# A nanobody against a Streptomyces peptidase inhibitor, change by change

The starting design is a 123-residue nanobody that sits mainly by its CDR3 loop on the target, a peptidase inhibitor family I36 protein from Streptomyces. Every structure and binding outcome here is computed, not measured.

Target: MRVQLATLGSAAALVLALGTASAQPASAAPAAGWDRCPNGYFCIFDGVDGNGTIAWFRSGSPDLRGQSMDNRTSSYWNRNGDQWALYDGYNYGSGCFTVHSGARANLPSRFPSLDNVFSSLQKGGCG

Starting design: QVQLVETGGGLVQAGGSLRLSCVASGGTDSIYAIGWFRQAPGKERDFVAGIEWSDGSTYYQDSVKGRFTISRDNAKNTVYLQMNSLKPEDTAVYYCKADVYVDRRYYRFGYVWGRGTLVTVSS

Predicted complex (target, then binder):
């Protein structure tokens, strides 16, 4: 077992590790991106393919600065049973974009003008 | 402008099936997505199923997965909701909604609702 502070890395996660730097099977690590999203939640990520900083919600946030995700969303996965509304402005203001139950996307490729623009979100679709 | 008309509602026994139709007309080139919603007495309107116009991607609320199927007939500008294994809890007025582009570049939409069609599932 390895325990050390993973402050050397580029990753946003702090990892305590002791021991050797021996690799675990390297091919297993990339699959964890999207799967960090818990079932029953709406998830946002600051990287594509479910990578980077994650935040998840059951009801919403009027201000994504509270989750350190303001203007940082680049992918999402709605594992919640309802539609969700994502807003350009704080407090459910400005433009509104609906994410259907089960929907998952990378914003830069699918909806490029929506990459890094959301500042609030809540359960329940737009309109 | 886009107009939506729902048909196919009615009375059906529990365990039965029903197919709803949503016929879109006027400005249908501007449709991004069509969805079905339902409102039971005393409850808020809930999402049921949706289909994106461009690639046919479909979405379902968890409570209807495996029982309901949304589909589209491009030639008729019609979206169907096939409802199987119906339960008394499915009793509601079913509404069709279109998300219609107002600005494609920025993914901004207006919303158009149909008048609704009543589905009653008796036990």
């Amino acid at each position: 077992m390895r325990v050390q502070l993973a402050t050397l890395g580029s990753a946003a996660a702090l990892v305590l590790a002791l021991g050797t730097a021996s690799a675990q099977p390297a091919s297993a690590a990339p699959a964890a991106g999207w799967d960090r999203c818990p079932n029953g939640y709406f998830c946002i990520f600051d990287g594509v393919d479910g990578n980077g900083t994650i935040a998840w919600f059951r009801s919403g946030s009027p201000d994504l600065r509270g989750q350190s995700m303001d203007n940082r969303t680049s992918s999402y996965w709605n594992r919640n049973g309802d539609q969700w509304a994502l807003y350009d402005g704080y407090n459910y203001g400005s433009g509104c974009f609906t994410v259907h139950s089960g929907a998952r996307a990378n914003l830069p490729s699918r909806f490029p003008s929506l990459d890094n623009v959301f500042s609030s979100l809540q359960k329940g679709g737009c309109g | 402008q886009v107009q939506l008309v729902e048909t196919g509602g009615g009375l059906v026994q529990a365990g039965g099936s029903l197919r709803l139709s949503c016929v879109a007309s006027g400005g249908t080139d501007s449709i991004y997505a069509i969805g079905w919603f339902r409102q039971a007495p005393g409850k808020e309107r809930d999402f049921v199923a949706g289909i994106e116009w461009s690639d046919g991607s479909t979405y379902y609320q968890d409570s209807v997965k495996g029982r309901f199927t949304i589909s589209r007939d491009n030639a008729k500008n019609t979206v169907y909701l096939q409802m199987n294994s119906l339960k008394p809890e499915d009793t509601a007025v079913y509404y069709c909604k279109a998300d219609v582009y107002v600005d494609r570049r920025y993914y901004r939409f207006g919303y158009v609702w149909g008048r609704g069609t009543l589905v009653t599932v008796s036990s």

Numbering runs sequentially along each chain, without an antibody scheme. In CDR3, binder Y107 lies against target F97, F111, P112 and L114, binder R108 forms a salt bridge with target D88, and binder Y111 covers target C126 and G127. In CDR2, binder E52 pairs with target R110. Binder framework residues F37 and F47 meet target Q83.

Each candidate changes the parent sequence, meaning the best design so far.

## S54Y

Problem: Does S54Y, in CDR2, improve recognition of the target?

Solution: No; predicted recognition is about the same. Neither serine nor tyrosine makes a lasting contact, so the ring apparently adds nothing here. The parent sequence stays.

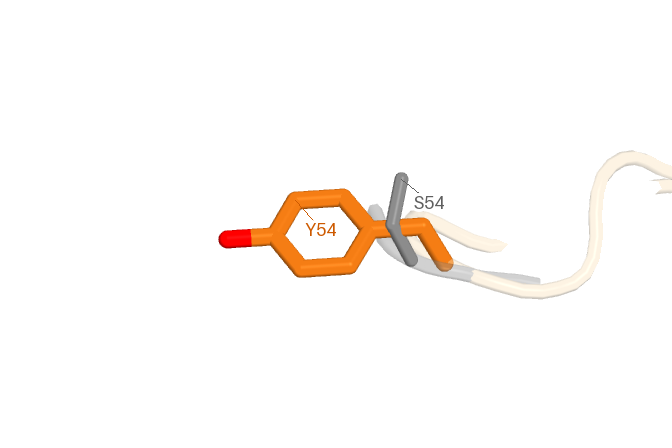
Binder S54Y has no target residue close enough to draw; close-ups show old side chains gray, new ones orange and target residues blue. Here and below, any dashes link polar atoms that lie close in one sampled model; the discussion ignores those that don't recur across predictions.

## R108T

Problem: Does R108T, in CDR3, weaken or strengthen binding?

Solution: It sharply weakens predicted binding and is dropped. Arginine pairs with target D88 and rests against G95, whereas the threonine candidate has no reliable placement. Threonine is probably too short to reach D88.

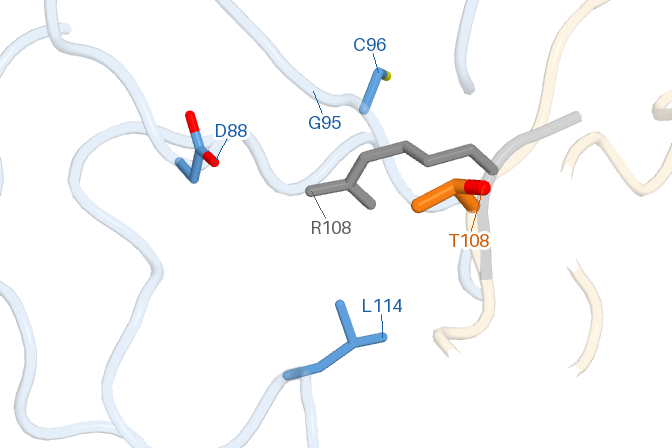
Binder R108T beside target D88, G95, C96 and L114.

## Y59M, Y106H, R108Q and Y111W

Problem: With Y59M in CDR2 and Y106H, R108Q and Y111W in CDR3, does the binder become less sticky?

Solution: Yes, far less in the prediction, so the parent sequence stands. The original residues meet target H100 and A103, S113, D88 and G95, and C126 and G127, respectively. The candidate cannot be placed with confidence, and no single change can take the blame.

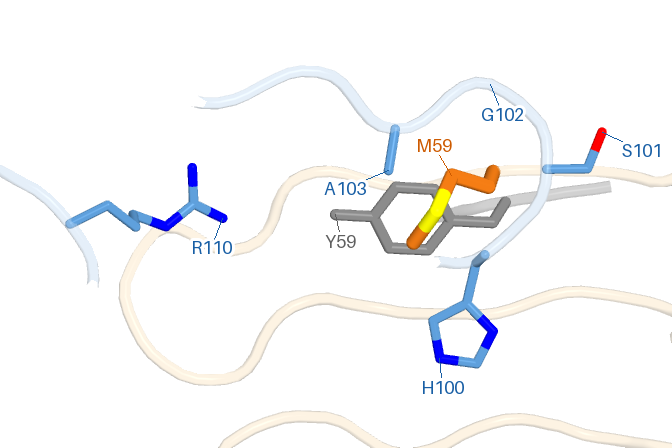
Binder Y59M beside target H100, S101, G102, A103 and R110.

## G50V, S54Y, R108Y and G110R

Problem: Do G50V and S54Y in CDR2, with R108Y and G110R in CDR3, reduce binding?

Solution: No, predicted binding increases, and this becomes the parent sequence. Binder V50 reaches target H100, where glycine had no steady contact. Binder Y108 replaces the salt bridge to target D88 with a hydrogen bond and still meets G95, suggesting that reach and a hydrogen-bond donor can serve without a charge.

Binder Y54 only grazes target R110, and the binder's own new R110 finds no steady partner. Meanwhile, binder E52 trades its salt bridge with target R110 for a hydrogen bond to H100. The credit belongs to the set.

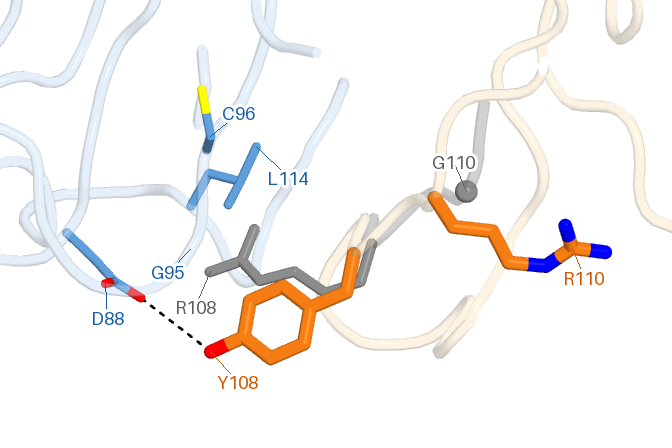
Binder R108Y and G110R with target D88, G95, C96 and L114.

## Y107M

Problem: Does Y107M, in CDR3, leave binding unchanged?

Solution: No, predicted binding falls steeply, and the change is discarded. Tyrosine nestles against target F97, F111 and L114, while methionine yields no dependable pose. Being hydrophobic seems insufficient; this patch may need a broad, flat ring.

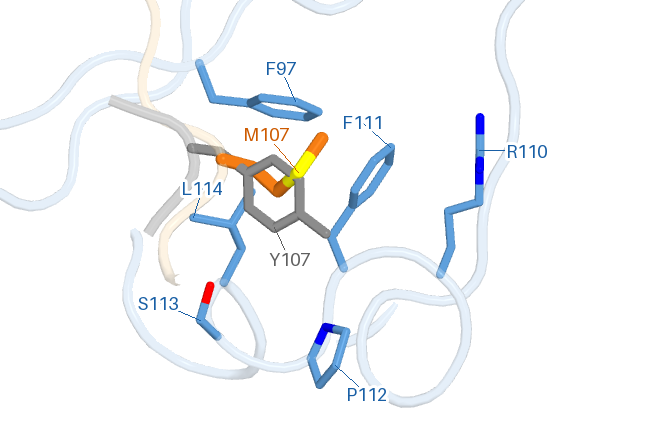
Binder Y107M among target F97, R110, F111, P112, S113 and L114.

## Y107P

Problem: Does Y107P, at the same CDR3 position, improve recognition?

Solution: No, modelled recognition is far worse, and the tyrosine stays. No convincing complex forms. Proline's small ring probably cannot cover target F97, F111 and L114, and it also constrains the loop's backbone.

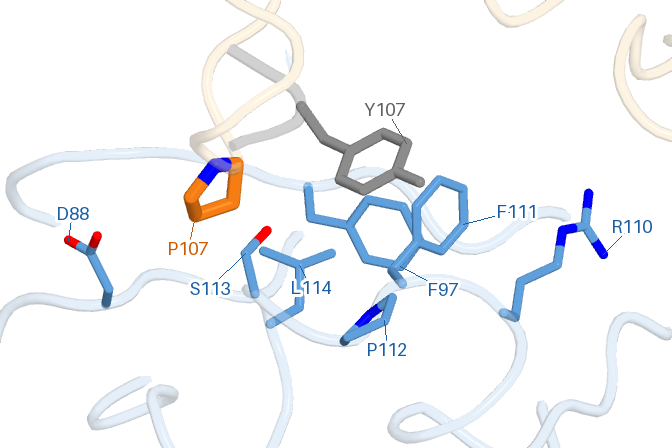
Binder Y107P near target D88, F97, R110, F111, P112, S113 and L114.

## Y107N

Problem: Does Y107N weaken or strengthen binding?

Solution: It greatly weakens predicted binding and is set aside, its placement uncertain. A short polar amide seems a poor partner for target F97, F111 and L114. Methionine, proline and asparagine all lack an aromatic face, the likely common cause.

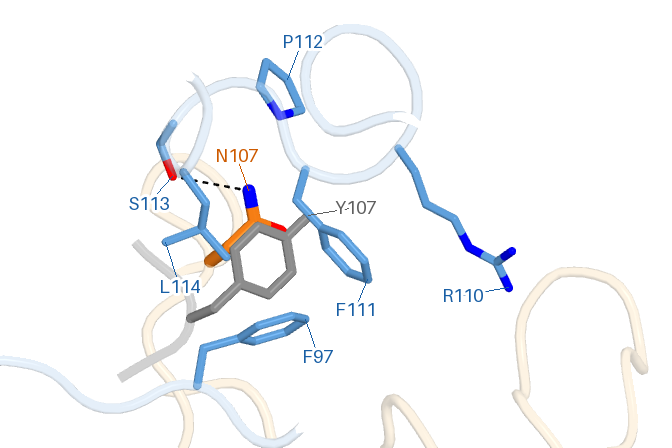
Binder Y107N facing target F97, R110, F111, P112, S113 and L114.

## Y106S

Problem: With Y106S, in CDR3, does the binder become less sticky?

Solution: Yes, it is predicted to be less sticky, so the parent sequence remains. Tyrosine leans on target S113, but serine only brushes S113 and L114. Binder E52 regains its salt bridge with target R110, yet binder Y107 loses target F97. A small residue here may support its neighbour less well.

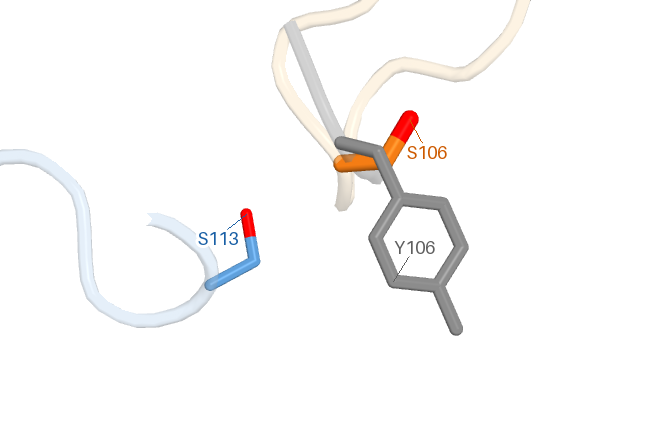
Binder Y106S next to target S113.

## V50L, Y107N, F109H and Y111R

Problem: Does V50L in CDR2, with Y107N, F109H and Y111R in CDR3, reduce binding?

Solution: Yes, predicted binding drops heavily, and none is kept. In the parent sequence these positions meet target H100, the F97 patch, C96 and F97 (lightly), and C126 and G127. The candidate has no trustworthy pose. Y107N alone already does comparable harm, so we learn little about the other changes.

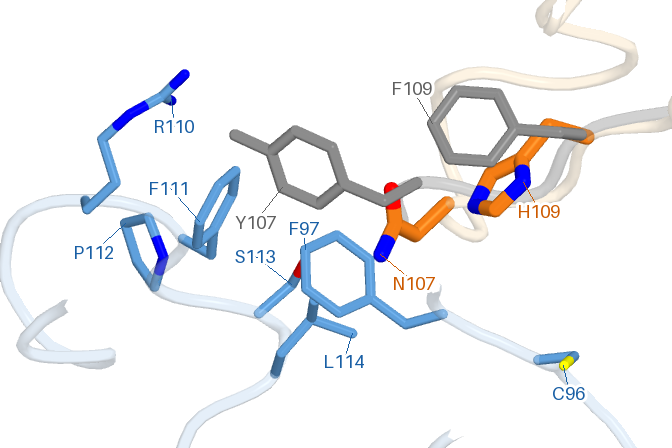
Binder Y107N and F109H, laid onto the earlier design's pose, with target C96, F97, R110, F111, P112, S113 and L114.

## F109W

Problem: Does F109W, in CDR3, leave binding unchanged?

Solution: No, computed binding goes far down, and phenylalanine stays. It only skims target C96 and F97, yet tryptophan leaves the binder without a settled position. There may be too little room beside this strand for a larger ring.

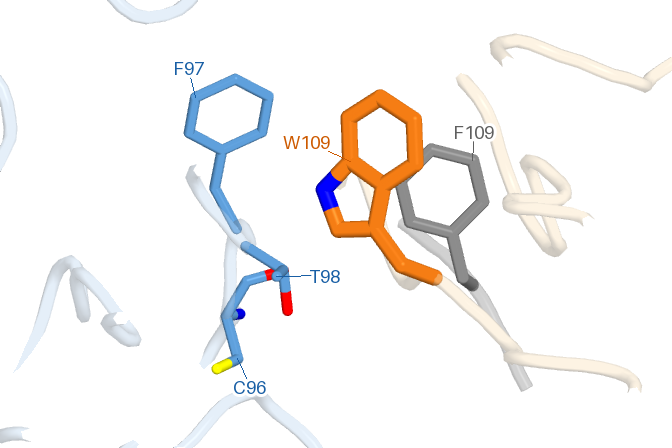
Binder F109W beside target C96, F97 and T98.

## Y59L

Problem: Does Y59L, in CDR2, improve recognition?

Solution: No, predicted recognition worsens greatly, and the change is dropped. Tyrosine lies against target H100 and A103; with leucine, the placement becomes doubtful. A shorter, branched side chain may fail to span that surface.

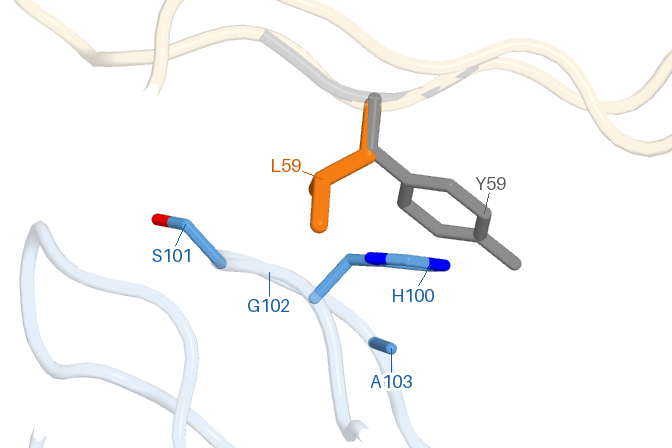
Binder Y59L, laid onto the earlier design's pose, near target H100, S101, G102 and A103.

## Y32M

Problem: Does Y32M, in CDR1, weaken or strengthen binding?

Solution: It severely weakens modelled binding and is not kept. Tyrosine has only glancing contact with target F97, R110 and F111, yet methionine gives no reliable complex. Such light contacts do not explain so large a loss.

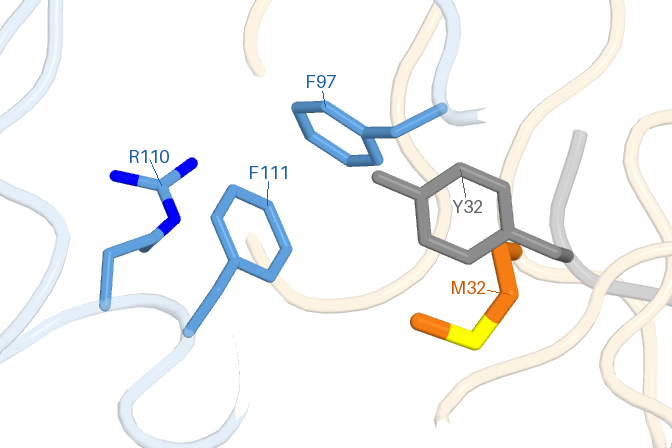
Binder Y32M near target F97, R110 and F111.

## Y111I

Problem: With Y111I, in CDR3, does the binder become less sticky?

Solution: Yes, much less by prediction, and the parent sequence holds. Tyrosine covers target C126 and G127, at the end of the chain, while the isoleucine candidate cannot be placed securely. A branched hydrocarbon with no polar group may suit that exposed backbone poorly.

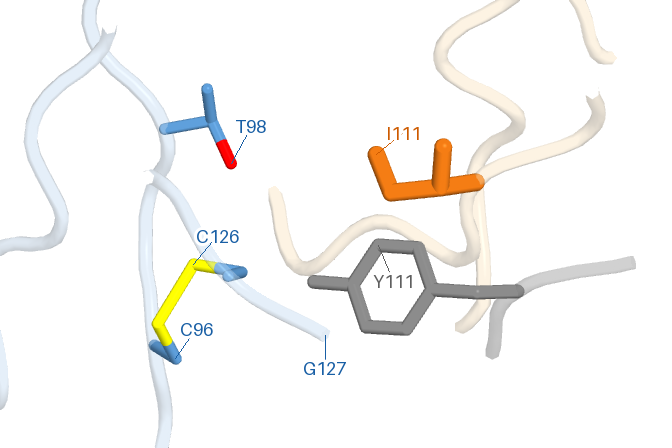
Binder Y111I with target C96, T98, C126 and G127.

## Y111D

Problem: Does Y111D, at that same position, reduce binding?

Solution: No, it greatly increases predicted binding and gives a new parent sequence. Where tyrosine rested on target C126 and G127, aspartate sits against G125 and G127 and hydrogen-bonds to the G127 backbone, through both its side chain and its own backbone.

The pose also shifts. Binder F47 moves from target Q83 to S101, binder K97 leaves the target C126 backbone to bond with Q83, and binder D99 gains a hydrogen bond to target H100. The benefit plausibly comes from both the local polar fit and this reseating.

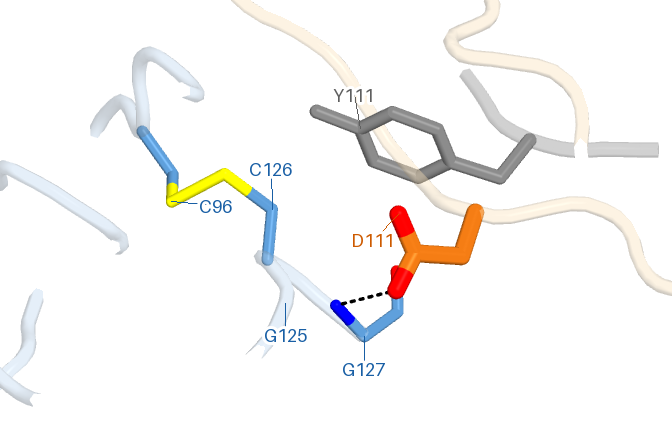
Binder Y111D with target C96, G125, C126 and G127.

## D55L, Y59R, D99S and Y107F

Problem: Do D55L and Y59R in CDR2, with D99S and Y107F in CDR3, leave binding unchanged?

Solution: No, predicted binding falls a long way, and the set is discarded. In the parent sequence, D55 forms a salt bridge with target R110, Y59 meets target G102 and A103, D99 engages target T98 and H100, and Y107 covers the target's hydrophobic patch. No credible pose emerges. Losing the acidic groups could matter, but nothing here isolates them or shows whether phenylalanine could replace Y107.

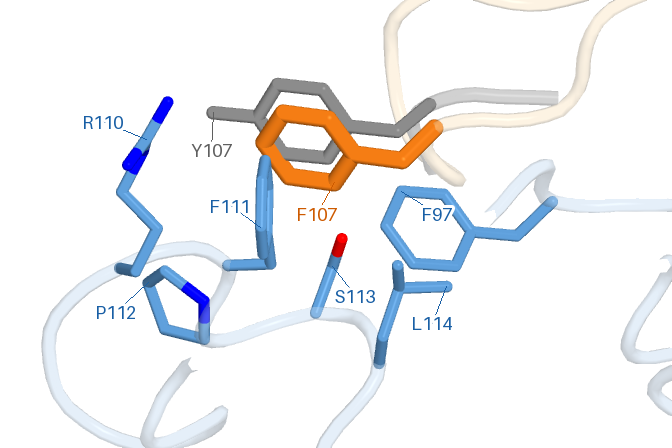
Binder Y107F, laid onto the earlier design's pose, among target F97, R110, F111, P112, S113 and L114.

## Y106R

Problem: Does Y106R, in CDR3, improve recognition?

Solution: Yes, predicted recognition improves, and the change joins the parent sequence. Tyrosine rests on target S113, whereas arginine merely grazes S113 and L114. Serine made similarly light contacts and fared worse, so contacts do not explain the gain. Side-chain length or charge may contribute.

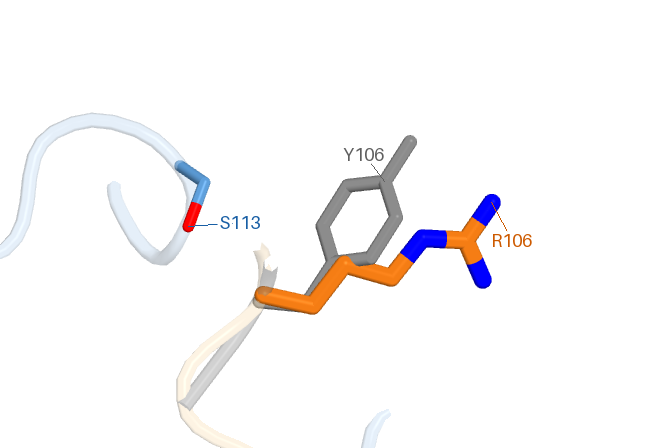
Binder Y106R next to target S113.

## D111G

Problem: Does D111G, in CDR3, weaken or strengthen binding?

Solution: It weakens predicted binding, so aspartate stays. Glycine preserves the bond between its backbone and that of target G127, but loses the side-chain hydrogen bond and packing. Binder K97 and F109 pick up target C126, while binder Y32 loses a hydrogen bond to target R110. Aspartate apparently offers more than the absence of bulk.

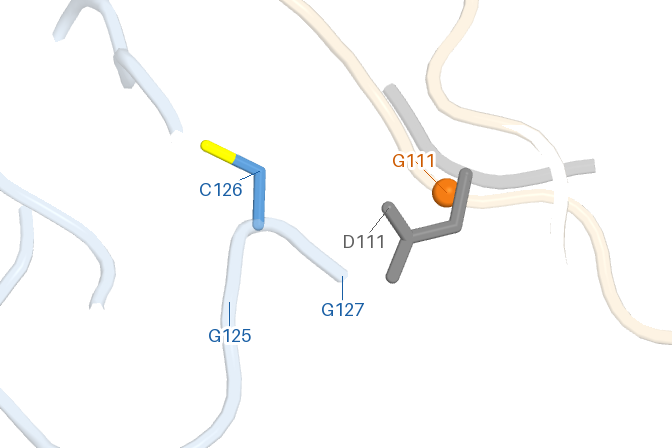
Binder D111G beside target G125, C126 and G127.

## F109E

Problem: With F109E, in CDR3, does the binder become less sticky?

Solution: Yes, it is predicted to be far less sticky, and the change is dropped. In the shifted pose, phenylalanine lies against target F97 and T98 and pairs its backbone with that of C96. Glutamate holds no steady contact, and binder Y32 loses its bond to target R110. Given the tryptophan result, this site seems to want a nonpolar ring of moderate size.

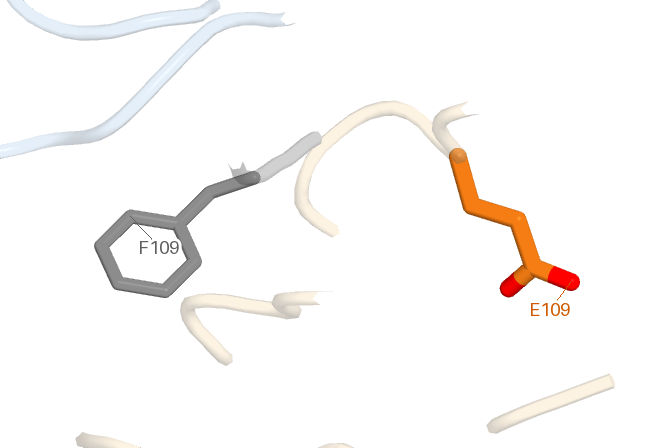
Binder F109E, with the old binder laid onto the new pose and no target residue near enough to draw.

## What this target wants

The best design carries G50V, S54Y, Y106R, R108Y, G110R and Y111D. Its predicted binding is far better than the starting design's, and its interface is modelled with confidence.

Final design: QVQLVETGGGLVQAGGSLRLSCVASGGTDSIYAIGWFRQAPGKERDFVAVIEWYDGSTYYQDSVKGRFTISRDNAKNTVYLQMNSLKPEDTAVYYCKADVYVDRRRYYFRDVWGRGTLVTVSS

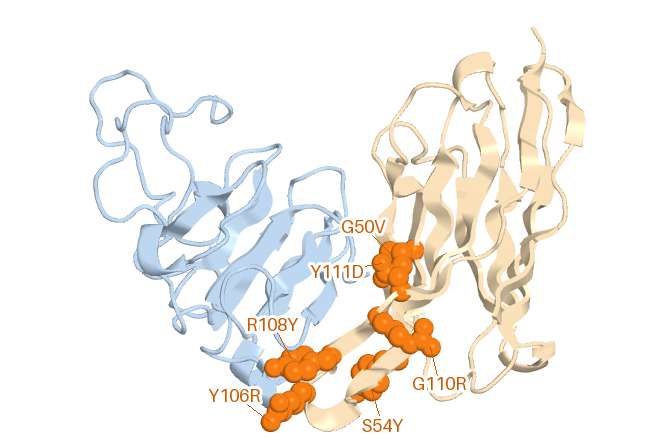
The whole final complex, with the target pale blue, the binder pale orange and side chains that differ from the start as orange spheres.

The predictions favor an interface centred on binder CDR3: tyrosine at 107 against target F97, F111 and L114, a long hydrogen-bond donor at 108 reaching target D88, phenylalanine at 109 along target C96 to T98, and aspartate at 111 bonding to target G127. Arginine is preferred at binder 106, for unclear reasons.

Around this core, they favor keeping binder Y32 against target R110 and F111, and binder Y59 against target G102 and A103. Binder V50 and D99 meet target H100, and binder K97 bonds to target Q83, though none is tested alone.

They disfavor the non-aromatic replacements tried at binder 32, 59 and 107, short side chains at 106 and 108, extra bulk or an acid at 109, and isoleucine or glycine at 111. Even a residue that hardly touches the target can be costly to replace in these predictions.